The binder covered a surface of the Megasphaera BMC domain protein formed by a helix, the strand beside it and adjoining glycine-rich loops. It was a helical minibinder of 65 residues that initially met this surface mainly through its first two helices.

Target sequence: MGKALGLIEVIGFSTAVEVADAMIKSADVILIGVEITKGNGFVTIKVSGDVGAVNAAVETGKAVADLFGKFISADSIARPHEAMHYVFIEKEKK

Starting binder: PLSSFDQLVLIFIQEAINYLKNMEEDKYEEFLEFLDDFDDLEDLSDEVKQAIKEIKRRAKEIKNQ

A model of the two together, with the target as the first chain:
């Protein structure tokens, strides 16, 4: 049973909140994490769910971020490699 | 009870708190400017608005030590 991982990076907290809200409402995904890039105002949103749901969420998030002109990048990983799974599962040191 | 949007904003607030705890001292002014970005959000409950104000206040206290 593999869960896909979706990542969207945007500029600003308010954009990130709007993007995350749209992603969760448009597809059956859960928010698994948020990361603030050091000092630049970049925020990465991390969601998880089935491959189709993650792909739909990422498309929606990109469209929303583009409307604000704040989109930086997006990616989806259908079946993360074991090494990537280890990194994502451990989460940041905190 | 908090709306789903309020709950989402609280998740971002928690990450901002974590970032503040690990932030280099010379980044406080820049971070305070990013926190002002939350003021642009509409439909926030008073509870969430107060949480944002508290984070700003604590960041300023750390800077002024």
């Amino acid at each position: 049973m593999g869960k896909a991982l979706g990542l969207i990076e945007v500029i600003g907290f308010s954009t990130a909140v709007e993007v995350a809200d749209a992603m969760i409402k448009s597809a059956d995904v859960i928010l698994i994490g948020v990361e603030i890039t050091k000092g630049n105002g970049f925020v990465t949103i991390k969601v998880s769910g089935d491959v189709g749901a993650v792909n739909a969420a990422v498309e929606t998030g990109k469209a929303v971020a583009d409307l604000f002109g704040k989109f930086i990048s997006a990616d989806s990983i259908a079946r993360p490699h074991e090494a990537m799974h280890y990194v994502f599962i451990e989460k940041e040191k905190k | 009870p908090l709306s789903s949007f309020d709950q989402l904003v609280l998740i971002f607030i928690q990450e901002a708190i974590n970032y503040l705890k690990n932030m280099e001292e010379d980044k406080y002014e820049e971070f305070l400017e990013f926190l002002d970005d939350f003021d642009d959000l509409e439909d926030l409950s008073d509870e969430v608005k107060q949480a944002i104000k508290e984070i700003k206040r604590r960041a300023k206290e750390i800077k002024n030590q």

All structures and binding effects described here came from computation, not measurement. Each variant was built on and compared with the reference, the best design up to that point.

## Variant 1: p.Phe12Ser

Phe12, in binder helix 1, lay against target Ala16, Val17, Ala20, Val34 and Val43. Weaker binding was computed for p.Phe12Ser, and the reference stood. The variant could not be placed reliably on the target; serine was probably too small and polar for this hydrophobic patch.

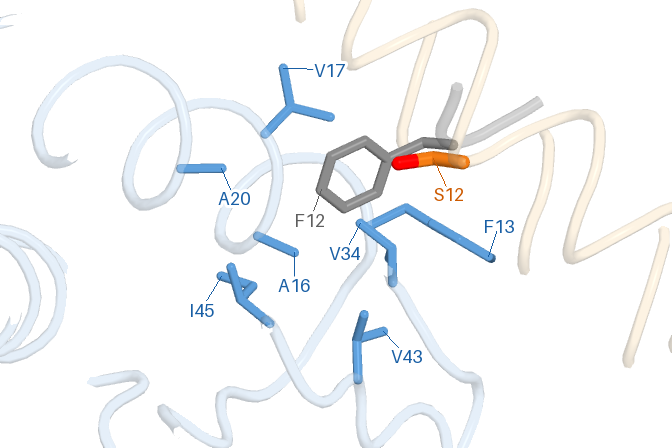
Binder p.Phe12Ser, with the old side chain gray, the new one orange and target residues, including Val17, Ala20 and Val34, blue. The close-ups each come from a single predicted structure, whose polar contacts are dashed; the text counts only contacts that most of the models share.

## Variant 2: p.Glu30Gln

Glu30, in binder helix 2, rested against target Gly39. If tested, p.Glu30Gln should come out ahead of the reference, and it was carried forward. Gln30 only grazed target Gly39 and Asn40, and binder Tyr19 lost contact with target Lys38. These contacts did not explain the gain.

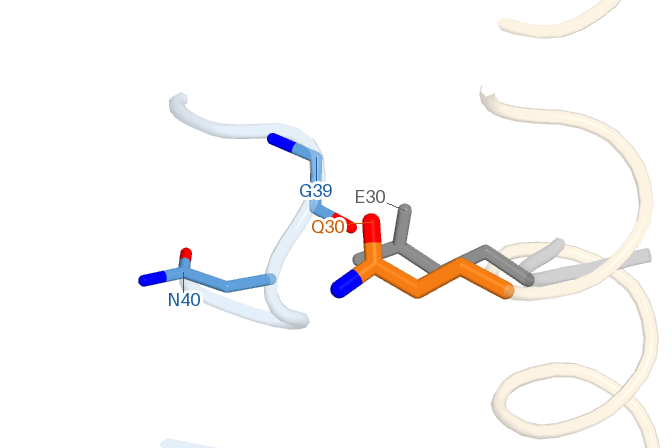
Binder p.Glu30Gln beside target Gly39 and Asn40.

## Variant 3: p.Phe34Val

Phe34, in binder helix 2, touched target Phe13 and the loop of Gly39, Asn40 and Gly41. With p.Phe34Val, affinity was predicted to decrease, so phenylalanine stayed. Val34 touched only target Phe13, apparently giving up the loop with nothing in exchange.

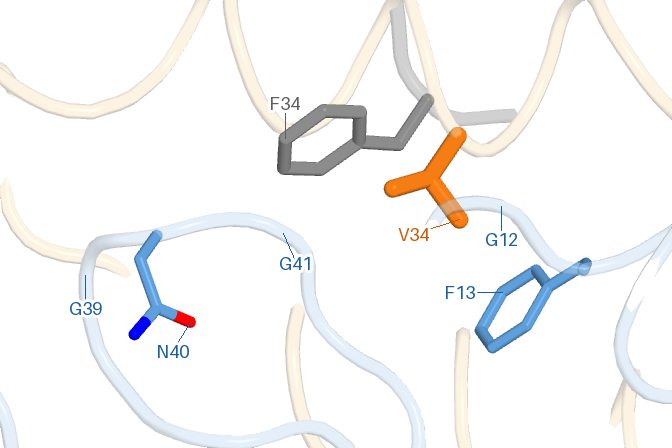
Binder p.Phe34Val with target Phe13 and Gly39 to Gly41.

## Variant 4: p.Phe34Asp

The same ring, spanning target Phe13 and the loop, was next replaced by aspartate. In short, p.Phe34Asp was expected to bind better, and it entered the reference. Asp34 contacted target Asn40 and Gly41 and hydrogen-bonded to the Gly41 backbone. That bond, unavailable to a valine side chain, may explain the difference.

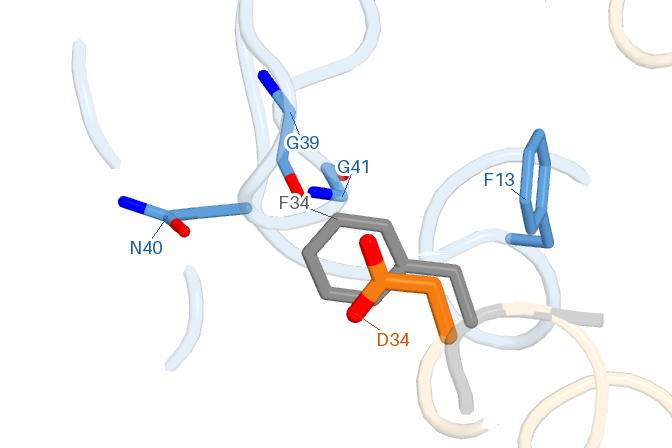
Binder p.Phe34Asp with target Phe13, Asn40 and Gly41.

## Variant 5: p.Leu8Ile

Leu8, in binder helix 1, sat against target Ala20 and Asp21. Modelled binding of p.Leu8Ile showed a large loss relative to the reference, and leucine was retained. No dependable pose emerged to explain it, although isoleucine branches nearer the backbone and might have fitted these surroundings poorly.

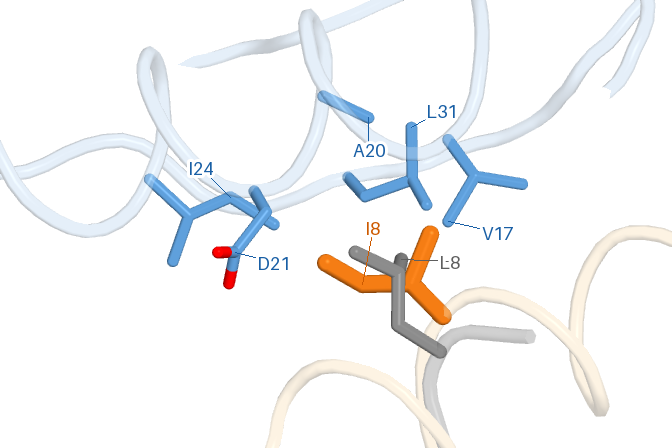
Binder p.Leu8Ile near target Val17, Ala20 and Asp21.

## Variant 6: p.Ser4Gln

Ser4, early in binder helix 1, had no persistent target contact. After p.Ser4Gln, the binder was predicted to hold on about as tightly as the reference, which was kept. Gln4 also found no stable partner, consistent with that result.

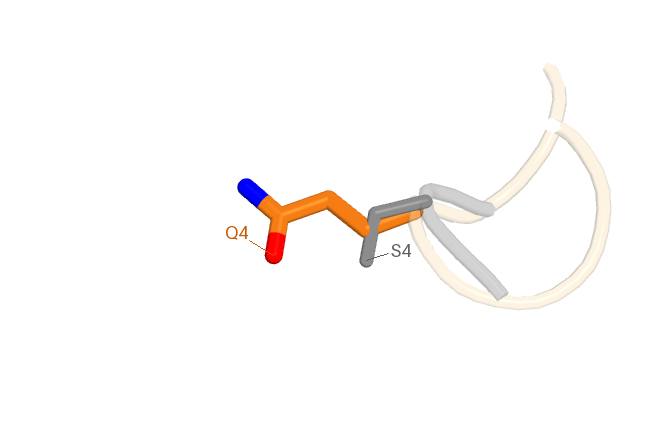
Binder p.Ser4Gln, with no target residue close enough to draw.

## Variant 7: p.Asp40Lys

Asp40, in binder helix 2, only brushed target Ser14. Tighter binding was computed for p.Asp40Lys, and it was adopted. Lys40 lay more fully against Ser14. Its greater reach may have helped, as may a positive charge near a target helix bearing acidic residues.

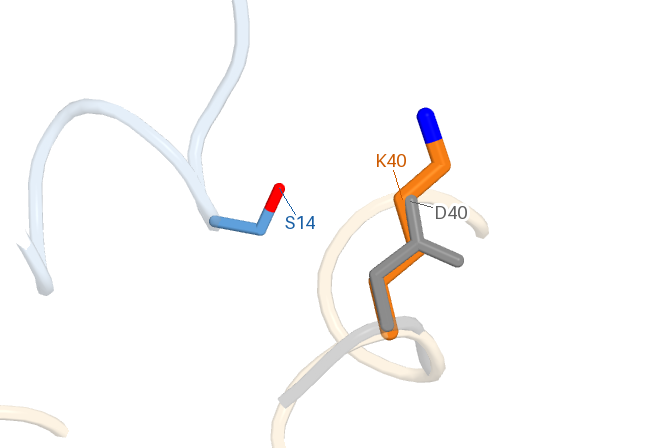
Binder p.Asp40Lys beside target Ser14.

## Variant 8: p.Leu8Ile

In the updated reference, binder Leu8 still touched target Ala20 and Asp21. In a test, p.Leu8Ile would be expected to fall behind this reference, and it was not kept. Ile8 additionally reached target Val17 and Leu31, but binder Phe12 lost target Ala20 and Ile45, and binder Ala16 lost target Phe13. Isoleucine may have unsettled its bulky neighbour one helical turn away.

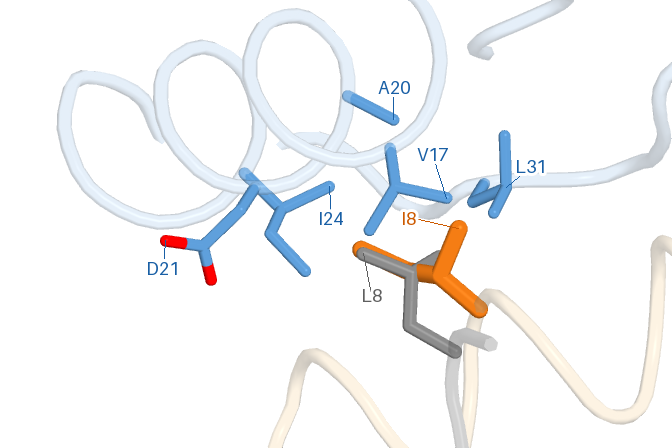
Binder p.Leu8Ile with target Val17, Ala20, Asp21 and Leu31.

## Variant 9: p.Phe5Lys, p.Leu8Ile and p.Phe12Ile

In binder helix 1, Phe5 touched target Val17, Glu18 and Asp21, Leu8 met target Ala20 and Asp21, and Phe12 covered the hydrophobic patch. With p.Phe5Lys, p.Leu8Ile and p.Phe12Ile together, affinity was predicted to increase, and all three were carried forward.

Lys5 still touched target Val17 and Asp21 and formed a salt bridge with Glu18. Ile8 added target Val17 and Leu31, while Ile12 met target Phe13 and Val34. Binder Ser4 and Asp34 gained hydrogen bonds to target Asp21 and the Asn40 backbone, respectively. Binder Ile11 gained target Val34, and binder Ala16 lost target Phe13. The smaller residue 12 may have accommodated Ile8, or the salt bridge may have offset its cost; no substitution could be credited alone.

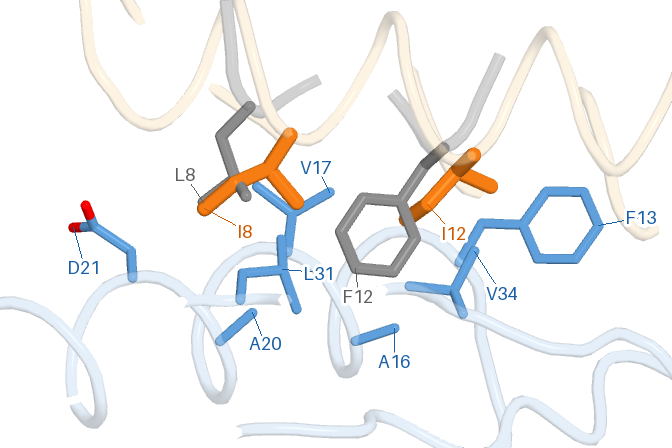
Binder p.Phe12Ile and p.Leu8Ile with target Phe13, Val17, Ala20 and Val34.

## Variant 10: p.Ser4Gln

Binder Ser4 now hydrogen-bonded to target Asp21. The forecast for p.Ser4Gln was essentially no change in binding, and serine remained. Gln4 bonded to the side chain and backbone of target Asp21 and touched Ile24, while binder Tyr19 gained a bond to the target Gly39 backbone. The cost of ordering and desolvating glutamine may have cancelled these additions.

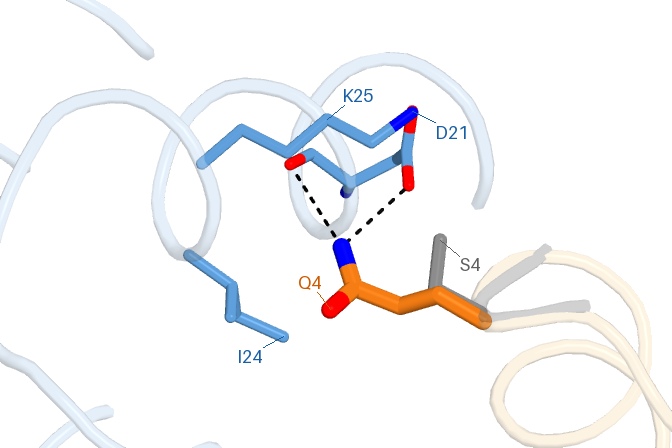
Binder p.Ser4Gln near target Asp21, Ile24 and Lys25.

## Variant 11: p.Asp34Asn, p.Leu35Phe and p.Phe38Leu

Asp34, Leu35 and Phe38, in binder helix 2, all touched target Phe13, and Asp34 also hydrogen-bonded to the target backbone at Asn40 and Gly41. Computed binding with p.Asp34Asn, p.Leu35Phe and p.Phe38Leu showed a large loss against the reference, and none was kept. All three new residues contacted Phe13, but Asn34 had left the target loop. Loss of those bonds was a plausible cause, though inseparable from altered packing around Phe13.

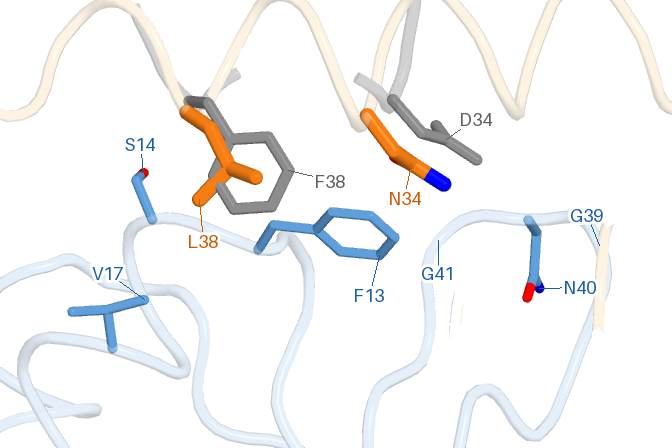
Binder p.Asp34Asn and p.Phe38Leu with target Phe13, Asn40 and Gly41.

## Variant 12: p.Glu47Gln

Glu47, in binder helix 3, made no lasting target contact. After p.Glu47Gln, the modelled grip on the target roughly matched that of the reference, which stood. Gln47 also stayed off the interface, where the charge probably mattered little.

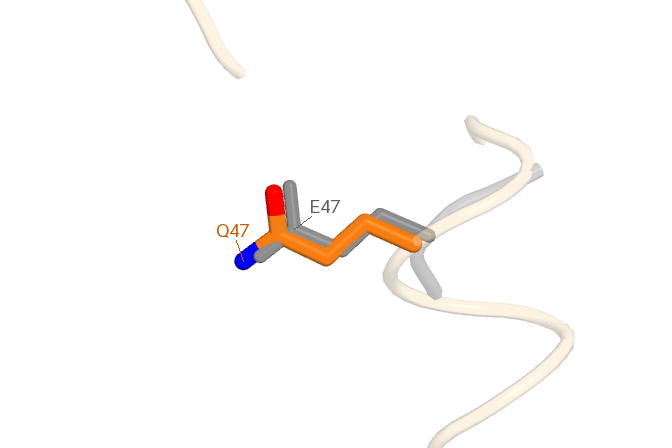
Binder p.Glu47Gln, with no target residue within drawing range.

## Variant 13: p.Glu15Leu

Glu15, in binder helix 1, lay along target strand residues Val34, Glu35 and Ile36. Much weaker binding was computed for p.Glu15Leu, and it was discarded. Leu15 touched only Val34; binder Ile12 lost that same residue, and binder Asp34 lost its bond to the target Asn40 backbone. A nonpolar side chain may have suited the strand's exposed backbone poorly.

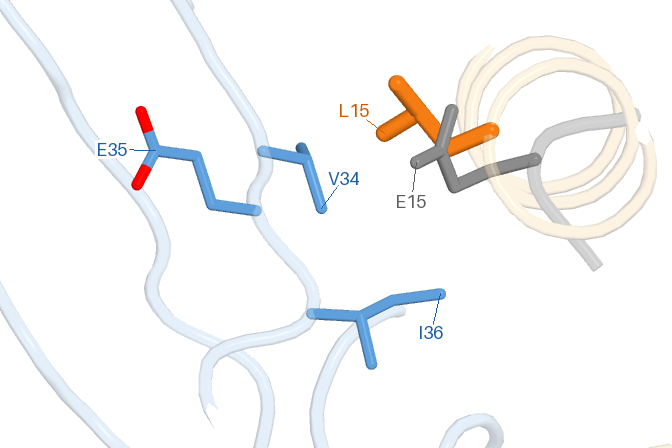
Binder p.Glu15Leu beside target Val34, Glu35 and Ile36.

## Variant 14: p.Glu15Ser

Binder Glu15, still against target Val34 to Ile36, was next shortened to serine. If tested, p.Glu15Ser should finish level with the reference, so glutamate stayed. Ser15 hydrogen-bonded to the target Ile36 backbone, suggesting that polarity mattered more here than length or charge.

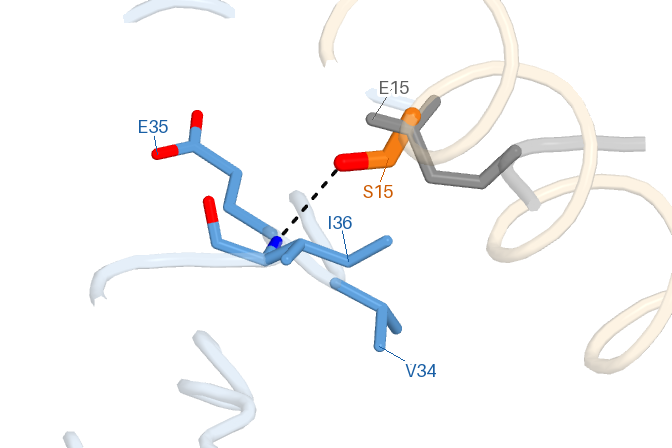
Binder p.Glu15Ser beside target Val34, Glu35 and Ile36.

## Variant 15: p.Asp37Tyr

Asp37, in binder helix 2, touched target Gly12 and hydrogen-bonded to the Phe13 and Ser14 backbone and the Ser14 side chain. With p.Asp37Tyr, affinity was predicted to fall sharply, and aspartate was retained. Tyr37 touched target Ser14 and bonded to Glu18 instead. Binder helix 1 gained some contacts, but binder Glu15 lost target Glu35, and binder Gln30 and Asp34 lost interactions with target Asn40. Aspartate probably capped the start of the target helix, a role for which tyrosine is bulky and lacks the charge.

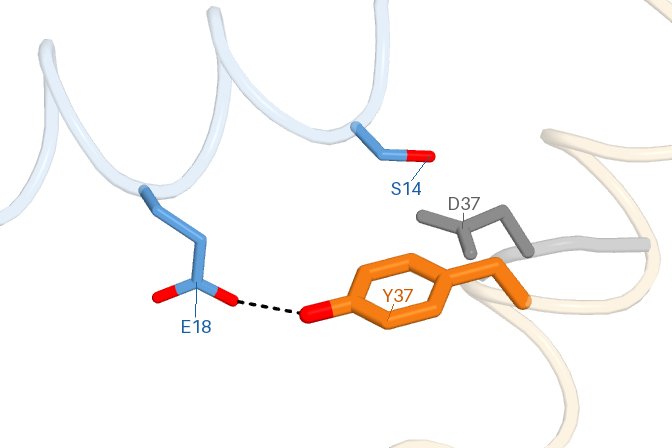
Binder p.Asp37Tyr with target Ser14 and Glu18, the old binder laid onto the new pose.

## Variant 16: p.Phe38Pro

Phe38, in binder helix 2, leaned on target Phe13. In brief, p.Phe38Pro was expected to bind far worse, and it was dropped. No trustworthy pose was obtained. Proline removed the aromatic ring and, lacking a backbone amide hydrogen, probably disrupted the helix.

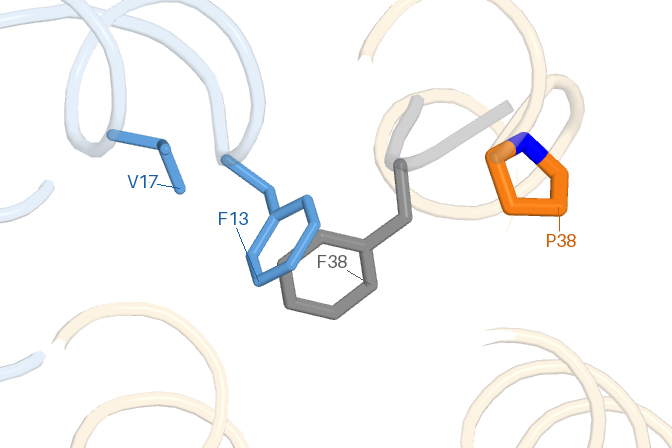
Binder p.Phe38Pro near target Phe13 and Val17.

## Variant 17: p.Pro1Ser and p.Ala59Val

Neither Pro1, at the binder's amino terminus, nor Ala59, in its helix 3, consistently touched the target. Predicted binding with p.Pro1Ser and p.Ala59Val showed a gain over the reference, and both were adopted. The new residues also lay off the interface, although binder Tyr19 gained a hydrogen bond to the target Gly39 backbone. The effect was presumably indirect and could not be assigned to either substitution.

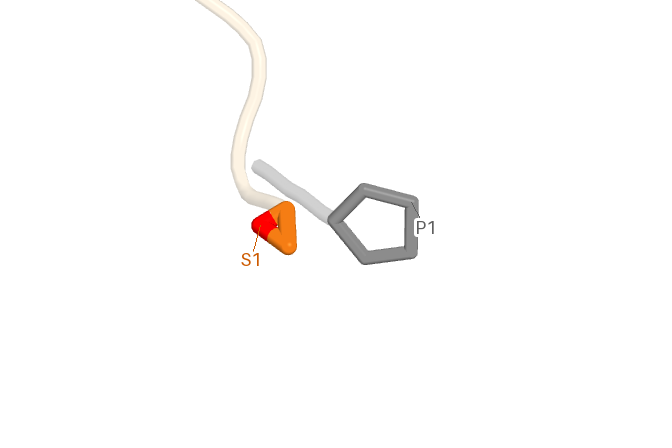
Binder p.Pro1Ser, with no target residue near enough to show.

## The final design and the target's preferences

Variant 17 was the best overall, with far better predicted binding than the starting design. It carried p.Pro1Ser, p.Phe5Lys, p.Leu8Ile, p.Phe12Ile, p.Glu30Gln, p.Phe34Asp, p.Asp40Lys and p.Ala59Val.

Final binder: SLSSKDQIVLIIIQEAINYLKNMEEDKYEQFLEDLDDFDKLEDLSDEVKQAIKEIKRRVKEIKNQ

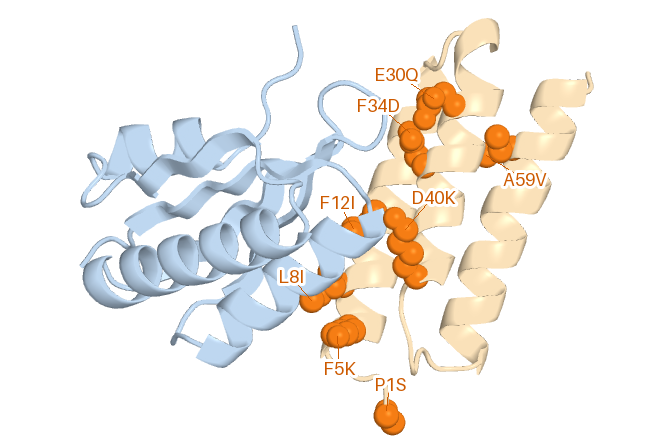
The final complex, with the target pale blue, the binder pale orange and side chains that differ from the start as orange spheres.

The predictions favored a hydrophobic centre with polar anchors around it. Binder Ile8, Val9, Ile11, Ile12 and Leu41 covered target Val17, Ala20 and Val34, while binder Phe31, Leu35 and Phe38 gathered around target Phe13. Aspartate was favored at binder positions 34 and 37, where it bonded to the target backbone at Asn40 and Gly41 and at Phe13 and Ser14, respectively. Binder Tyr19 added a bond to target Gly39.

At the binder's rim, the predictions favored glutamine at 30, lysine at 40 and a polar residue at 15. Lys5, opposite target Glu18, was supported only together with Ile8 and Ile12. The predictions argued against serine at 12, leucine at 15, valine at 34, tyrosine at 37, proline at 38, the combined change at 34, 35 and 38, and isoleucine introduced alone at 8.